Mutating a minibinder against an Aspergillus A/B barrel protein

The target is a stress-response A/B barrel domain-containing protein from Aspergillus, possibly just one domain of it.

Target sequence: MTVVRIETWDFKADVPTASIKEMCDRYLALKKELPFILSFTGGLSWEMFEDSRQRVVFVIEFENQDDLNRYIDDPTHVALEMNMGSDAVTEGVRNNQYTNGFWG

The starting design is a helical minibinder of 83 residues: MIDPRELFDGSTGSFVAAVQALLDAFPEKAAELRRDPDNEVIRQQIRRFARLESRGPNALTPAQRASALVVLQAVVEFLEAPD

Here is the predicted structure of the unmutated complex.
Amino acid sequence: MTVVRIETWDFKADVPTASIKEMCDRYLALKKELPFILSFTGGLSWEMFEDSRQRVVFVIEFENQDDLNRYIDDPTHVALEMNMGSDAVTEGVRNNQYTNGFWG
Amino acid sequence: MIDPRELFDGSTGSFVAAVQALLDAFPEKAAELRRDPDNEVIRQQIRRFARLESRGPNALTPAQRASALVVLQAVVEFLEAPD
């Protein structure tokens, strides 16, 4: 069974959508650099926030937990997440992982 | 401009010692790094690699050392940035 990681990134209201797109395009490009990643998709959430933050959600799939750990420890990934983090709303940065197919 | 590879590279040096040396050199920016919510991702990465290093001699894998250097570079960029 595969492993799925969902990353939620809330960006501050004053961050231009074009800057968010540029950061997200770099993040999605990790799939090309890290060929063990099975799937790496993402998009701007349709959710509307009172403080006008913009939420991006990434869905990343790995064959197993070892590959998830390789992604987490990858220096290109670490650099990109720190860059995104400087524009993020702190409480809106969330990561969740689960084994795909747990429910049958 | 500080080169963190003089304190820590892919094979030598301590991540914790390098971070401490950098923070000691920039006490006002270091206080900002500790307090400001905008720096939480960098702080989380500092804590993560410090914890990994504390597990013993040669605890960081080569990939983890490369990532720790990326974190140190981000710390240098923050500390040297203008207010």

The target's site takes in helical residues N69, R70, I72, D73, P75, V78, A79, E81, M82, G85 and T90, strand residues W9, V93 and N95, and loop residues K12 and D74. All structures and binding changes here are computed by a model, not measured.

Every mutation is in the binder, and each trial is built on and compared with the best design so far, called the reference. The first reference is the starting design, which cannot be placed on the target with confidence.

Trial 1. Is the S67D variant predicted to bind the target worse?

Result: Yes, worse. The mutation puts a negative charge on the binder's fourth helix. Neither version has a reliable pose, so there are no contacts to explain the drop, and S67 stays.

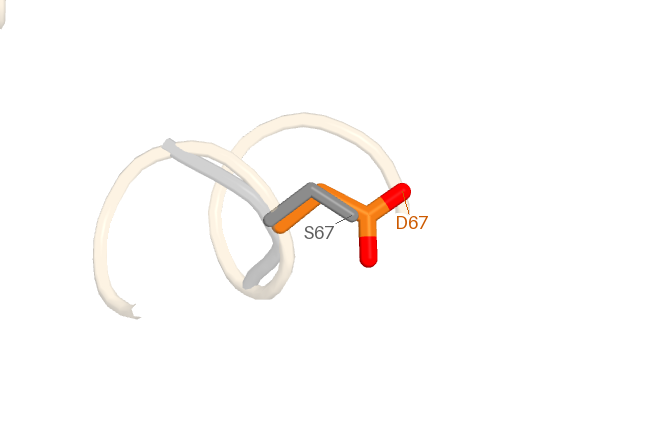
S67D with the old binder laid onto the new pose, old side chain gray and new one orange, with no target residues (blue in the close-ups) near enough to draw. Only one of the repeated predictions is pictured each time, with dashes for its possible hydrogen bonds; the discussion ignores those that don't recur across predictions.

Trial 2. Could you check whether E40D gives the target a stronger predicted partner than the reference?

Result: No, a weaker one. Aspartate keeps the charge at this third-helix position but shortens its reach. The placement remains uncertain, leaving the cause unknown.

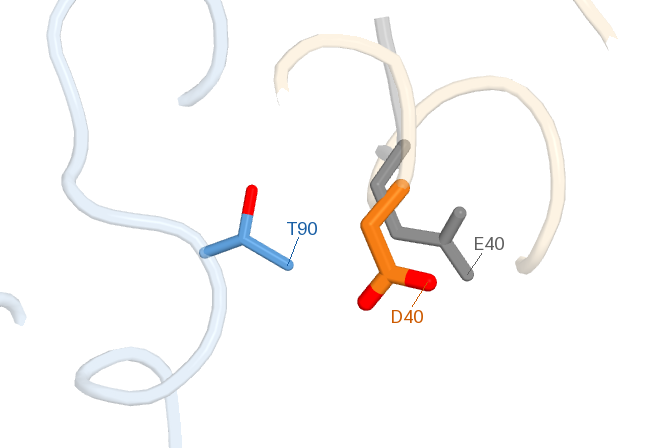
E40D, shown with target T90.

Trial 3. What happens to predicted binding in the D38W/R48V variant?

Result: It likely goes down. An acidic loop residue becomes a bulky aromatic, and a third-helix arginine becomes a short hydrophobic residue. No dependable pose emerges, and the two effects cannot be separated.

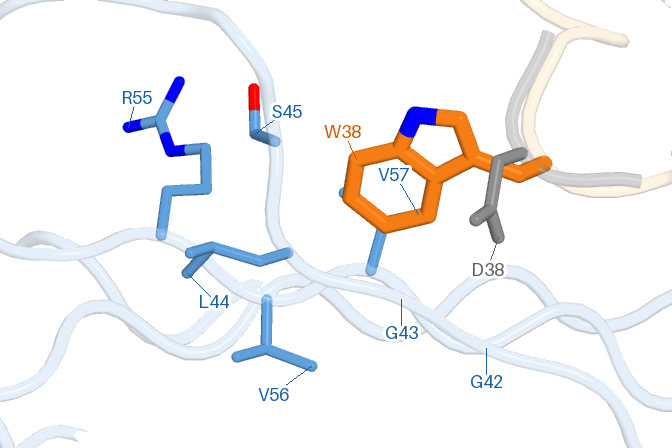
D38W, with the old binder laid onto the new pose, near target G42 to S45 and R55 to V57.

Trial 4. Tighter or looser predicted binding after R48Y?

Result: Looser. Tyrosine replaces a flexible, positively charged side chain with a neutral ring. The binder still has no settled position, so the loss cannot be traced to a contact.

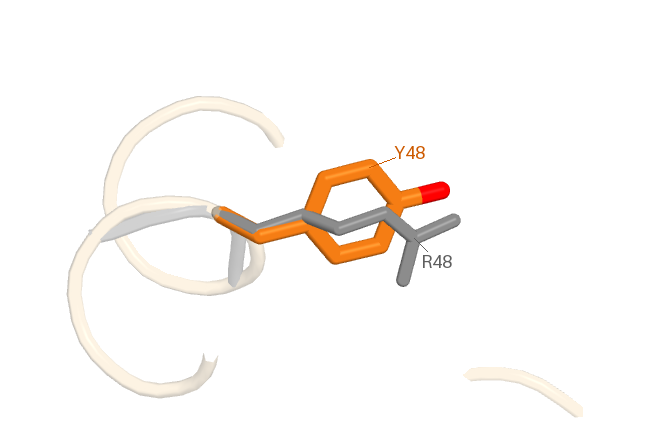
R48Y, with the old binder laid onto the new pose and no target residue close enough to draw.

Trial 5. Is the R48Y/V70I variant expected to bind worse?

Result: Yes, worse. Adding a slightly larger hydrophobic residue on the fourth helix does not rescue the tyrosine, and the pose stays unresolved.

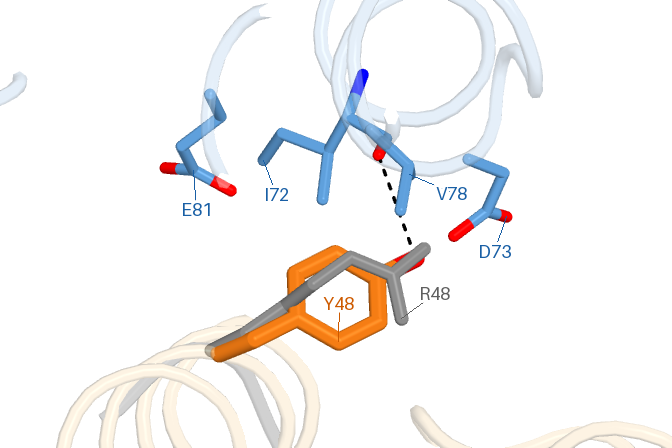
R48Y, with the old binder laid onto the new pose, near target I72, D73, V78 and E81.

Trial 6. Does E40Q/V70M give the target a stronger predicted partner?

Result: No, a weaker one. The pair removes a charge from the third helix and lengthens a hydrophobic side chain on the fourth. With no trustworthy interface to inspect, the reason is unclear. The starting design remains the reference.

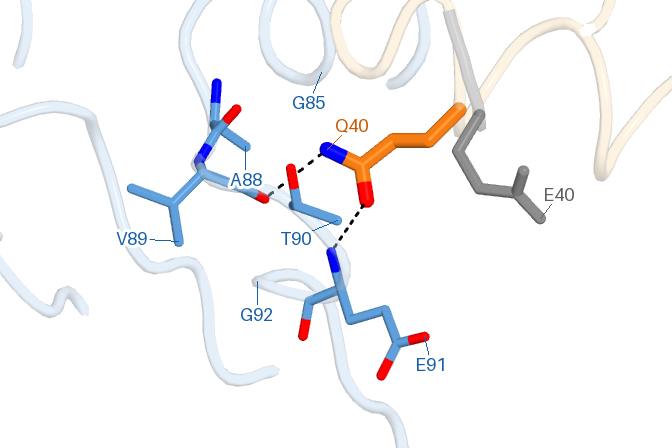
E40Q, shown with target G85 and A88 to G92.

Trial 7. What happens to predicted binding in the A63Q variant?

Result: It likely goes up, and the binder now has a pose that can be read. On the fourth helix, Q63 hydrogen-bonds to the backbone of target R70 and rests against target D73. Alanine has neither the length nor the polar tip for this, so the glutamine plausibly helps locate the binder at the polar end of the site. A63Q is carried forward.

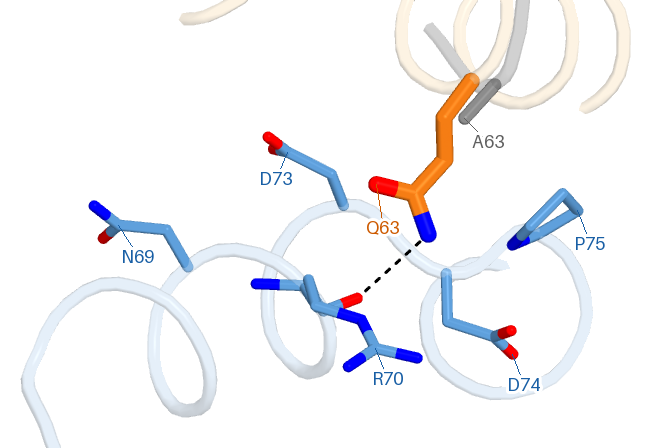
A63Q, shown with target N69, R70, D73, D74 and P75.

Trial 8. Tighter or looser predicted binding after V41F/Q44R?

Result: Much tighter. Both positions are on the third helix. V41 lies against target E81, M82 and G85; F41 keeps those neighbours, extends to target W9 and T90, and hydrogen-bonds to T90 through its own backbone. Q44 has no lasting contact, whereas R44 hydrogen-bonds to the backbone of target T90 and V93 and lies along V93.

Elsewhere, binder R48 gains a hydrogen bond to the backbone of target I72 and a salt bridge with target E81, and binder Q63 meets target D74. Binder V71 and A74 let go of target M82. The ring probably fills a largely nonpolar patch while the arginine reaches exposed backbone carbonyls, though neither can be credited alone. A63Q/V41F/Q44R becomes the reference.

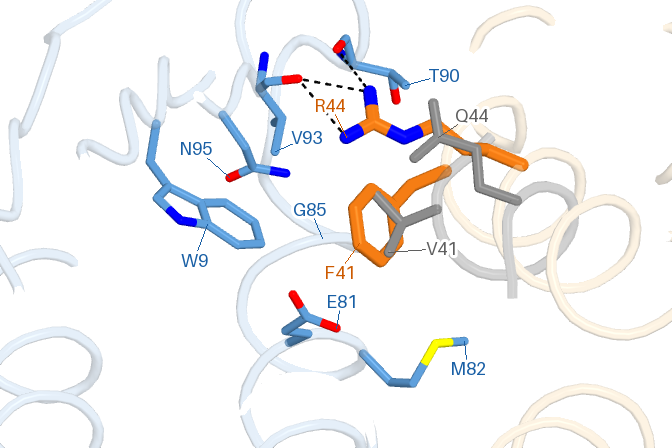
V41F/Q44R, shown with target W9, E81, M82, G85, T90, V93 and N95.

Trial 9. Is the G10P/Q45K variant predicted to bind worse?

Result: Yes, worse. Binder position 10 is in a loop and makes no lasting target contact either way. On the third helix, Q45 hydrogen-bonds to target E81 and leans on M82; K45 touches both and forms a salt bridge with E81. However, binder R48 loses its links to target E81 and I72, and binder R44 no longer lies along V93. The new charge pair may cost more than it brings.

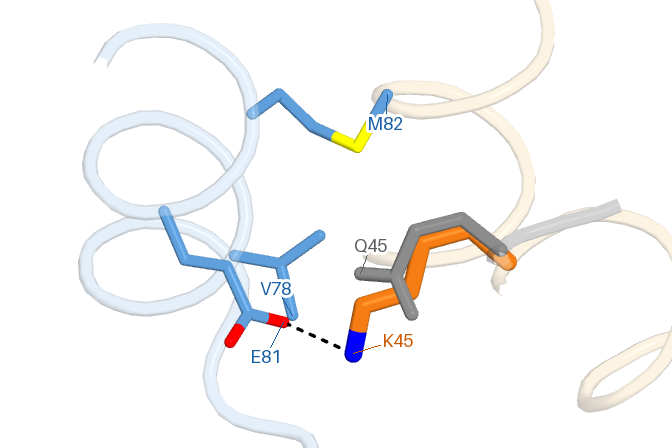
Q45K, shown with target V78, E81 and M82.

Trial 10. Could you check whether Q20E/S67A makes a stronger predicted partner?

Result: No, a roughly equivalent one. Binder position 20, on the first helix, has no regular contact before or after. A67 gives up the serine's hydrogen bond to the backbone of target D73 but stays against target V78, suggesting that the bond adds little. The reference is unchanged.

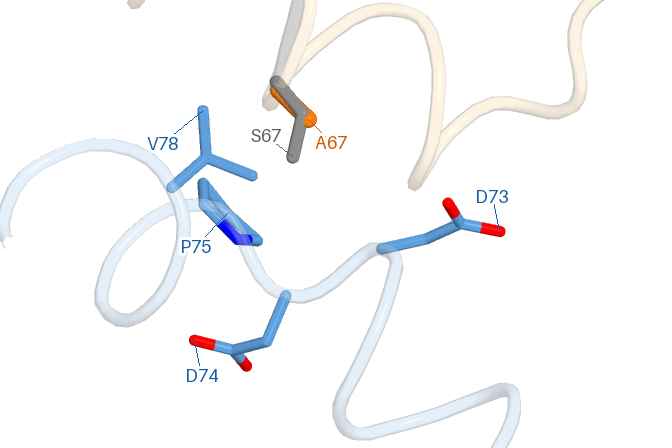
S67A, shown with target D73, D74, P75 and V78.

Trial 11. What happens to predicted binding with Q45K alone?

Result: It likely falls sharply. The pattern of trial 9 returns: K45 pairs with target E81, while binder R48 loses E81 and I72 and binder R44 loses its packing against V93. Lysine probably competes with R48, a helical turn away, for the same carboxylate, which neutral glutamine can share. The contacts do not explain why the drop is milder alongside G10P. Q45 stays.

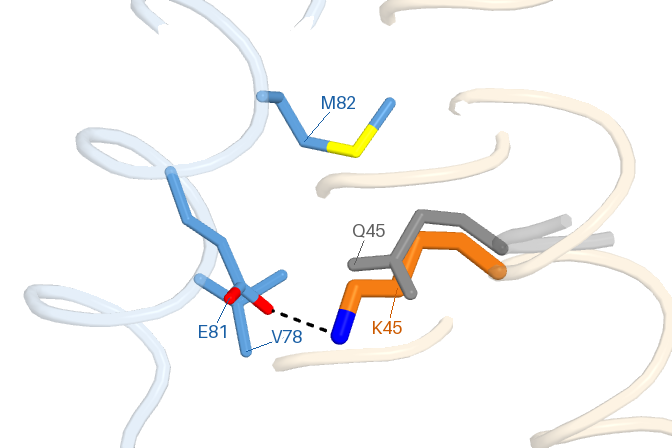
Q45K, shown with target V78, E81 and M82.

Trial 12. Tighter or looser predicted binding after F49Y/S67A?

Result: Neither, really. F49, on the third helix, has no consistent target contact, but Y49 touches target D73 and hydrogen-bonds to it. A67 sits against target D73 and V78 without the serine's hydrogen bond, and binder R48 loses its bonds to target I72 and E81. Gains and losses may cancel, and the reference stands.

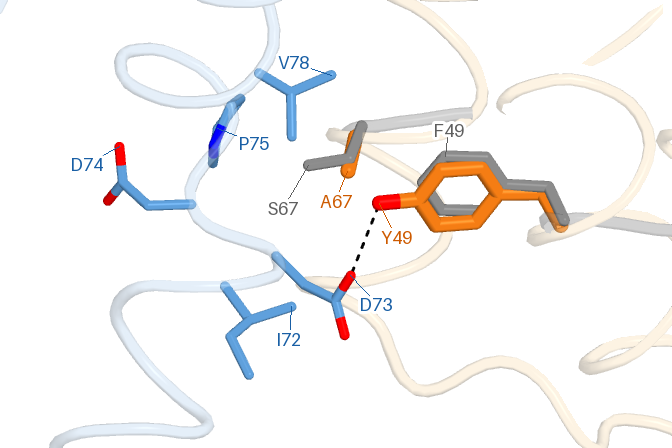
F49Y/S67A, shown with target I72, D73, D74, P75 and V78.

Trial 13. Is the A66L/E77R variant expected to bind worse?

Result: Yes, far worse. Both mutations are on the fourth helix. L66 touches target P75 just as alanine does, and position 77 stays out of regular contact. Meanwhile binder F41 loses its backbone bond to target T90, R44 its packing against V93, and R48 its bond to I72. The bulkier leucine may nudge the binder out of place, but the charge reversal could also contribute.

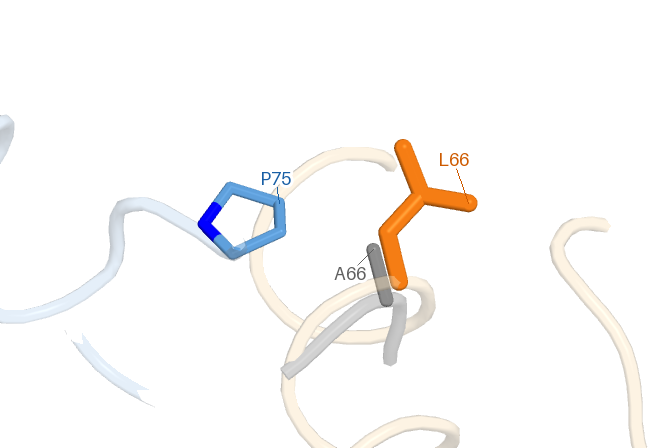
A66L, shown with target P75.

Trial 14. Does F41L/R44F give the target a stronger predicted partner?

Result: No, a much weaker one. L41 keeps target W9, E81 and G85 but loses M82 and T90. F44, whose side chain cannot hydrogen-bond, leaves target T90 and V93 and only grazes E81. The binder seems to shift: its P37, Q45 and V71 pick up target T90, V78 and M82 respectively, while its R48, Q63 and A66 lose E81, D74 and P75. This supports the F41 and R44 pairing without showing which matters more.

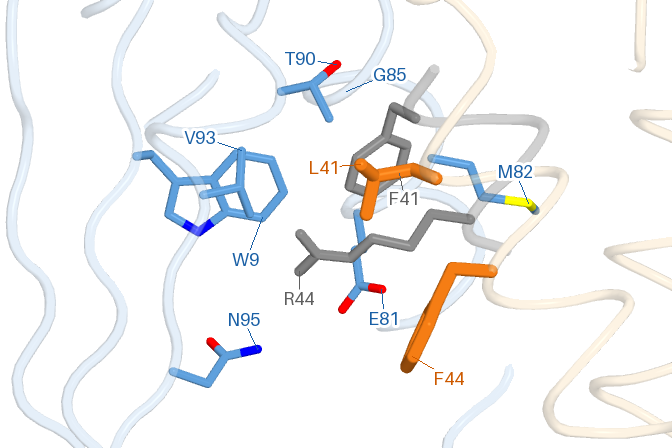
F41L/R44F, shown with target W9, E81, M82, G85, T90, V93 and N95.

Trial 15. What happens to predicted binding with F49Y alone?

Result: It likely drops a long way. The added hydroxyl again bonds to target D73, and neighbouring binder R48 again loses target I72 and E81. That looks like a poor trade, but the same losses occur in trial 12 with no net penalty. There Y49 and A67 also nestle against D73, which may compensate, though the contacts do not settle it. F49 stays.

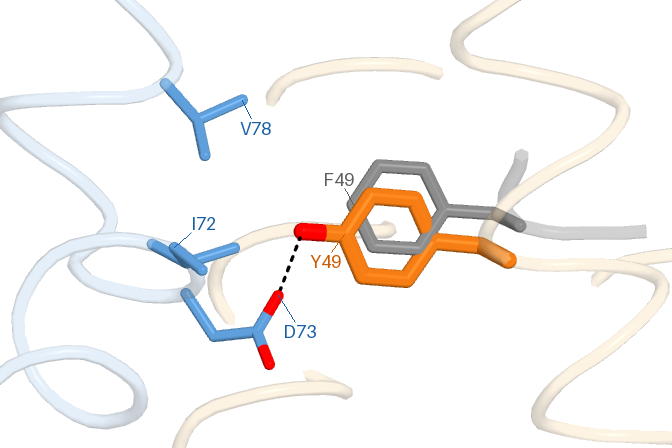
F49Y, shown with target I72, D73 and V78.

Trial 16. Tighter or looser predicted binding after Q45L/V70F?

Result: Much looser. L45 keeps target M82 but cannot hydrogen-bond to E81. Binder V70 fits against target V78 and A79, whereas F70 touches P75 instead. Binder F41 also loses its backbone bond to T90, I42 comes off M82, and R44 stops lying along V93. Either the missing amide or an oversized ring could be unseating the binder.

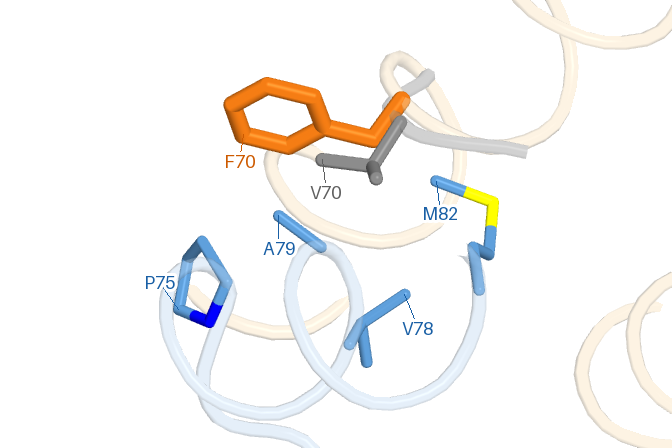
V70F, shown with target P75, V78, A79 and M82.

Trial 17. Is the R48Q variant predicted to bind worse?

Result: Yes, far worse. In the reference, binder R48 forms salt bridges with target D73 and E81 and hydrogen-bonds to the backbone of I72. With the shorter, neutral glutamine, the binder can no longer be placed reliably. A long, positive side chain between these acids appears central. The earlier valine and tyrosine variants fit that reading, although they have no readable interface.

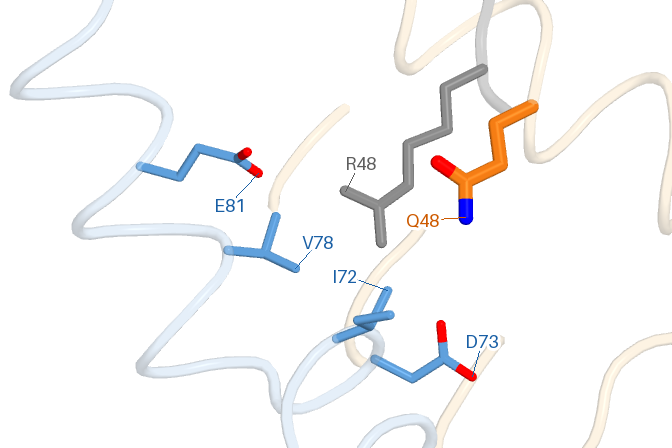
R48Q, shown with target I72, D73, V78 and E81.

Trial 18. Could you check whether S67A alone makes a stronger predicted partner?

Result: No, about an equal one. As in trial 10, the hydrogen bond to the backbone of target D73 goes and the contact with target V78 remains. A small side chain seems to be enough here, with or without a hydroxyl. The reference keeps its serine.

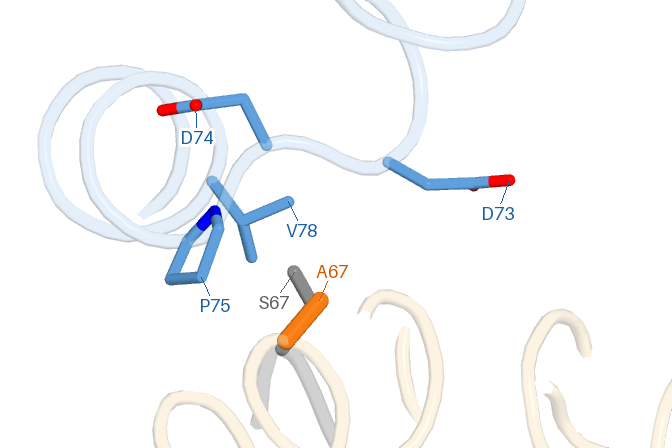
S67A, shown with target D73, D74, P75 and V78.

Trial 19. What happens to predicted binding in the V70W variant?

Result: It likely falls steeply. Valine sits against target V78 and A79, but with tryptophan the pose becomes uncertain. There is probably too little room between the helices for such a ring. Every variant with a larger residue here fares worse, though only this one isolates the position.

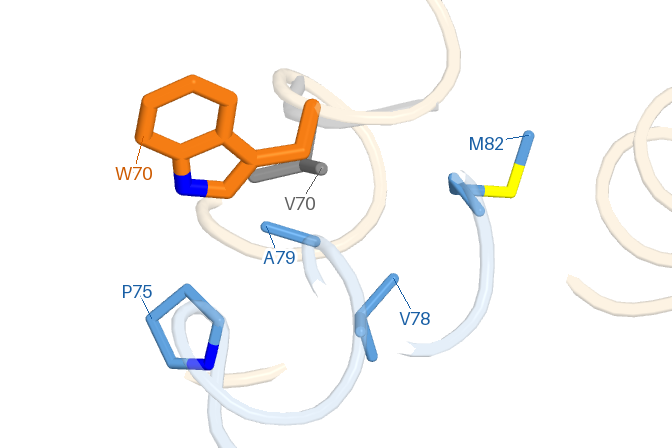
V70W, with the variant laid onto the earlier design's pose, near target P75, V78, A79 and M82.

The best design overall is the one from trial 8, carrying V41F/Q44R/A63Q. It has a confidently modelled interface and is predicted to bind far better than the start.

Final sequence: MIDPRELFDGSTGSFVAAVQALLDAFPEKAAELRRDPDNEFIRRQIRRFARLESRGPNALTPQQRASALVVLQAVVEFLEAPD

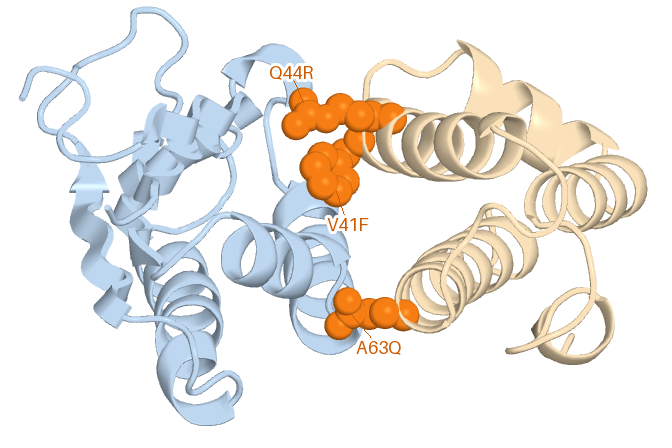
The final complex, target pale blue and binder pale orange, with side chains that differ from the start as orange spheres.

What does this target want from a binder? The predictions favor an interface carried by the third and fourth helices. On the third, they favor an aromatic F41 against target W9, M82, G85 and T90, together with a long hydrogen-bond donor, R44, reaching the backbone of T90 and V93. They also favor arginine at 48 to bridge target D73 and E81, with neutral Q45 sharing E81. Binder I42 on target M82, E40 on T90 and the loop residue D38, paired with K12, complete this side.

On the fourth helix, the predictions favor glutamine at 63, beside target D73 and D74, with binder Q64 also bonding to D73. Small residues suit the target's P75, V78 and A79: alanine at 66, serine or alanine at 67, and valine at 70.

The changes to avoid, by these predictions, are removing the charge at 48, adding a rival positive charge at 45, introducing tyrosine at 49 on its own, and placing a large ring at 70. Leucine at 45 or 66 is also suspect, though each is tested only in a pair. A new salt bridge or hydrogen bond is best judged together with the neighbouring contacts it displaces.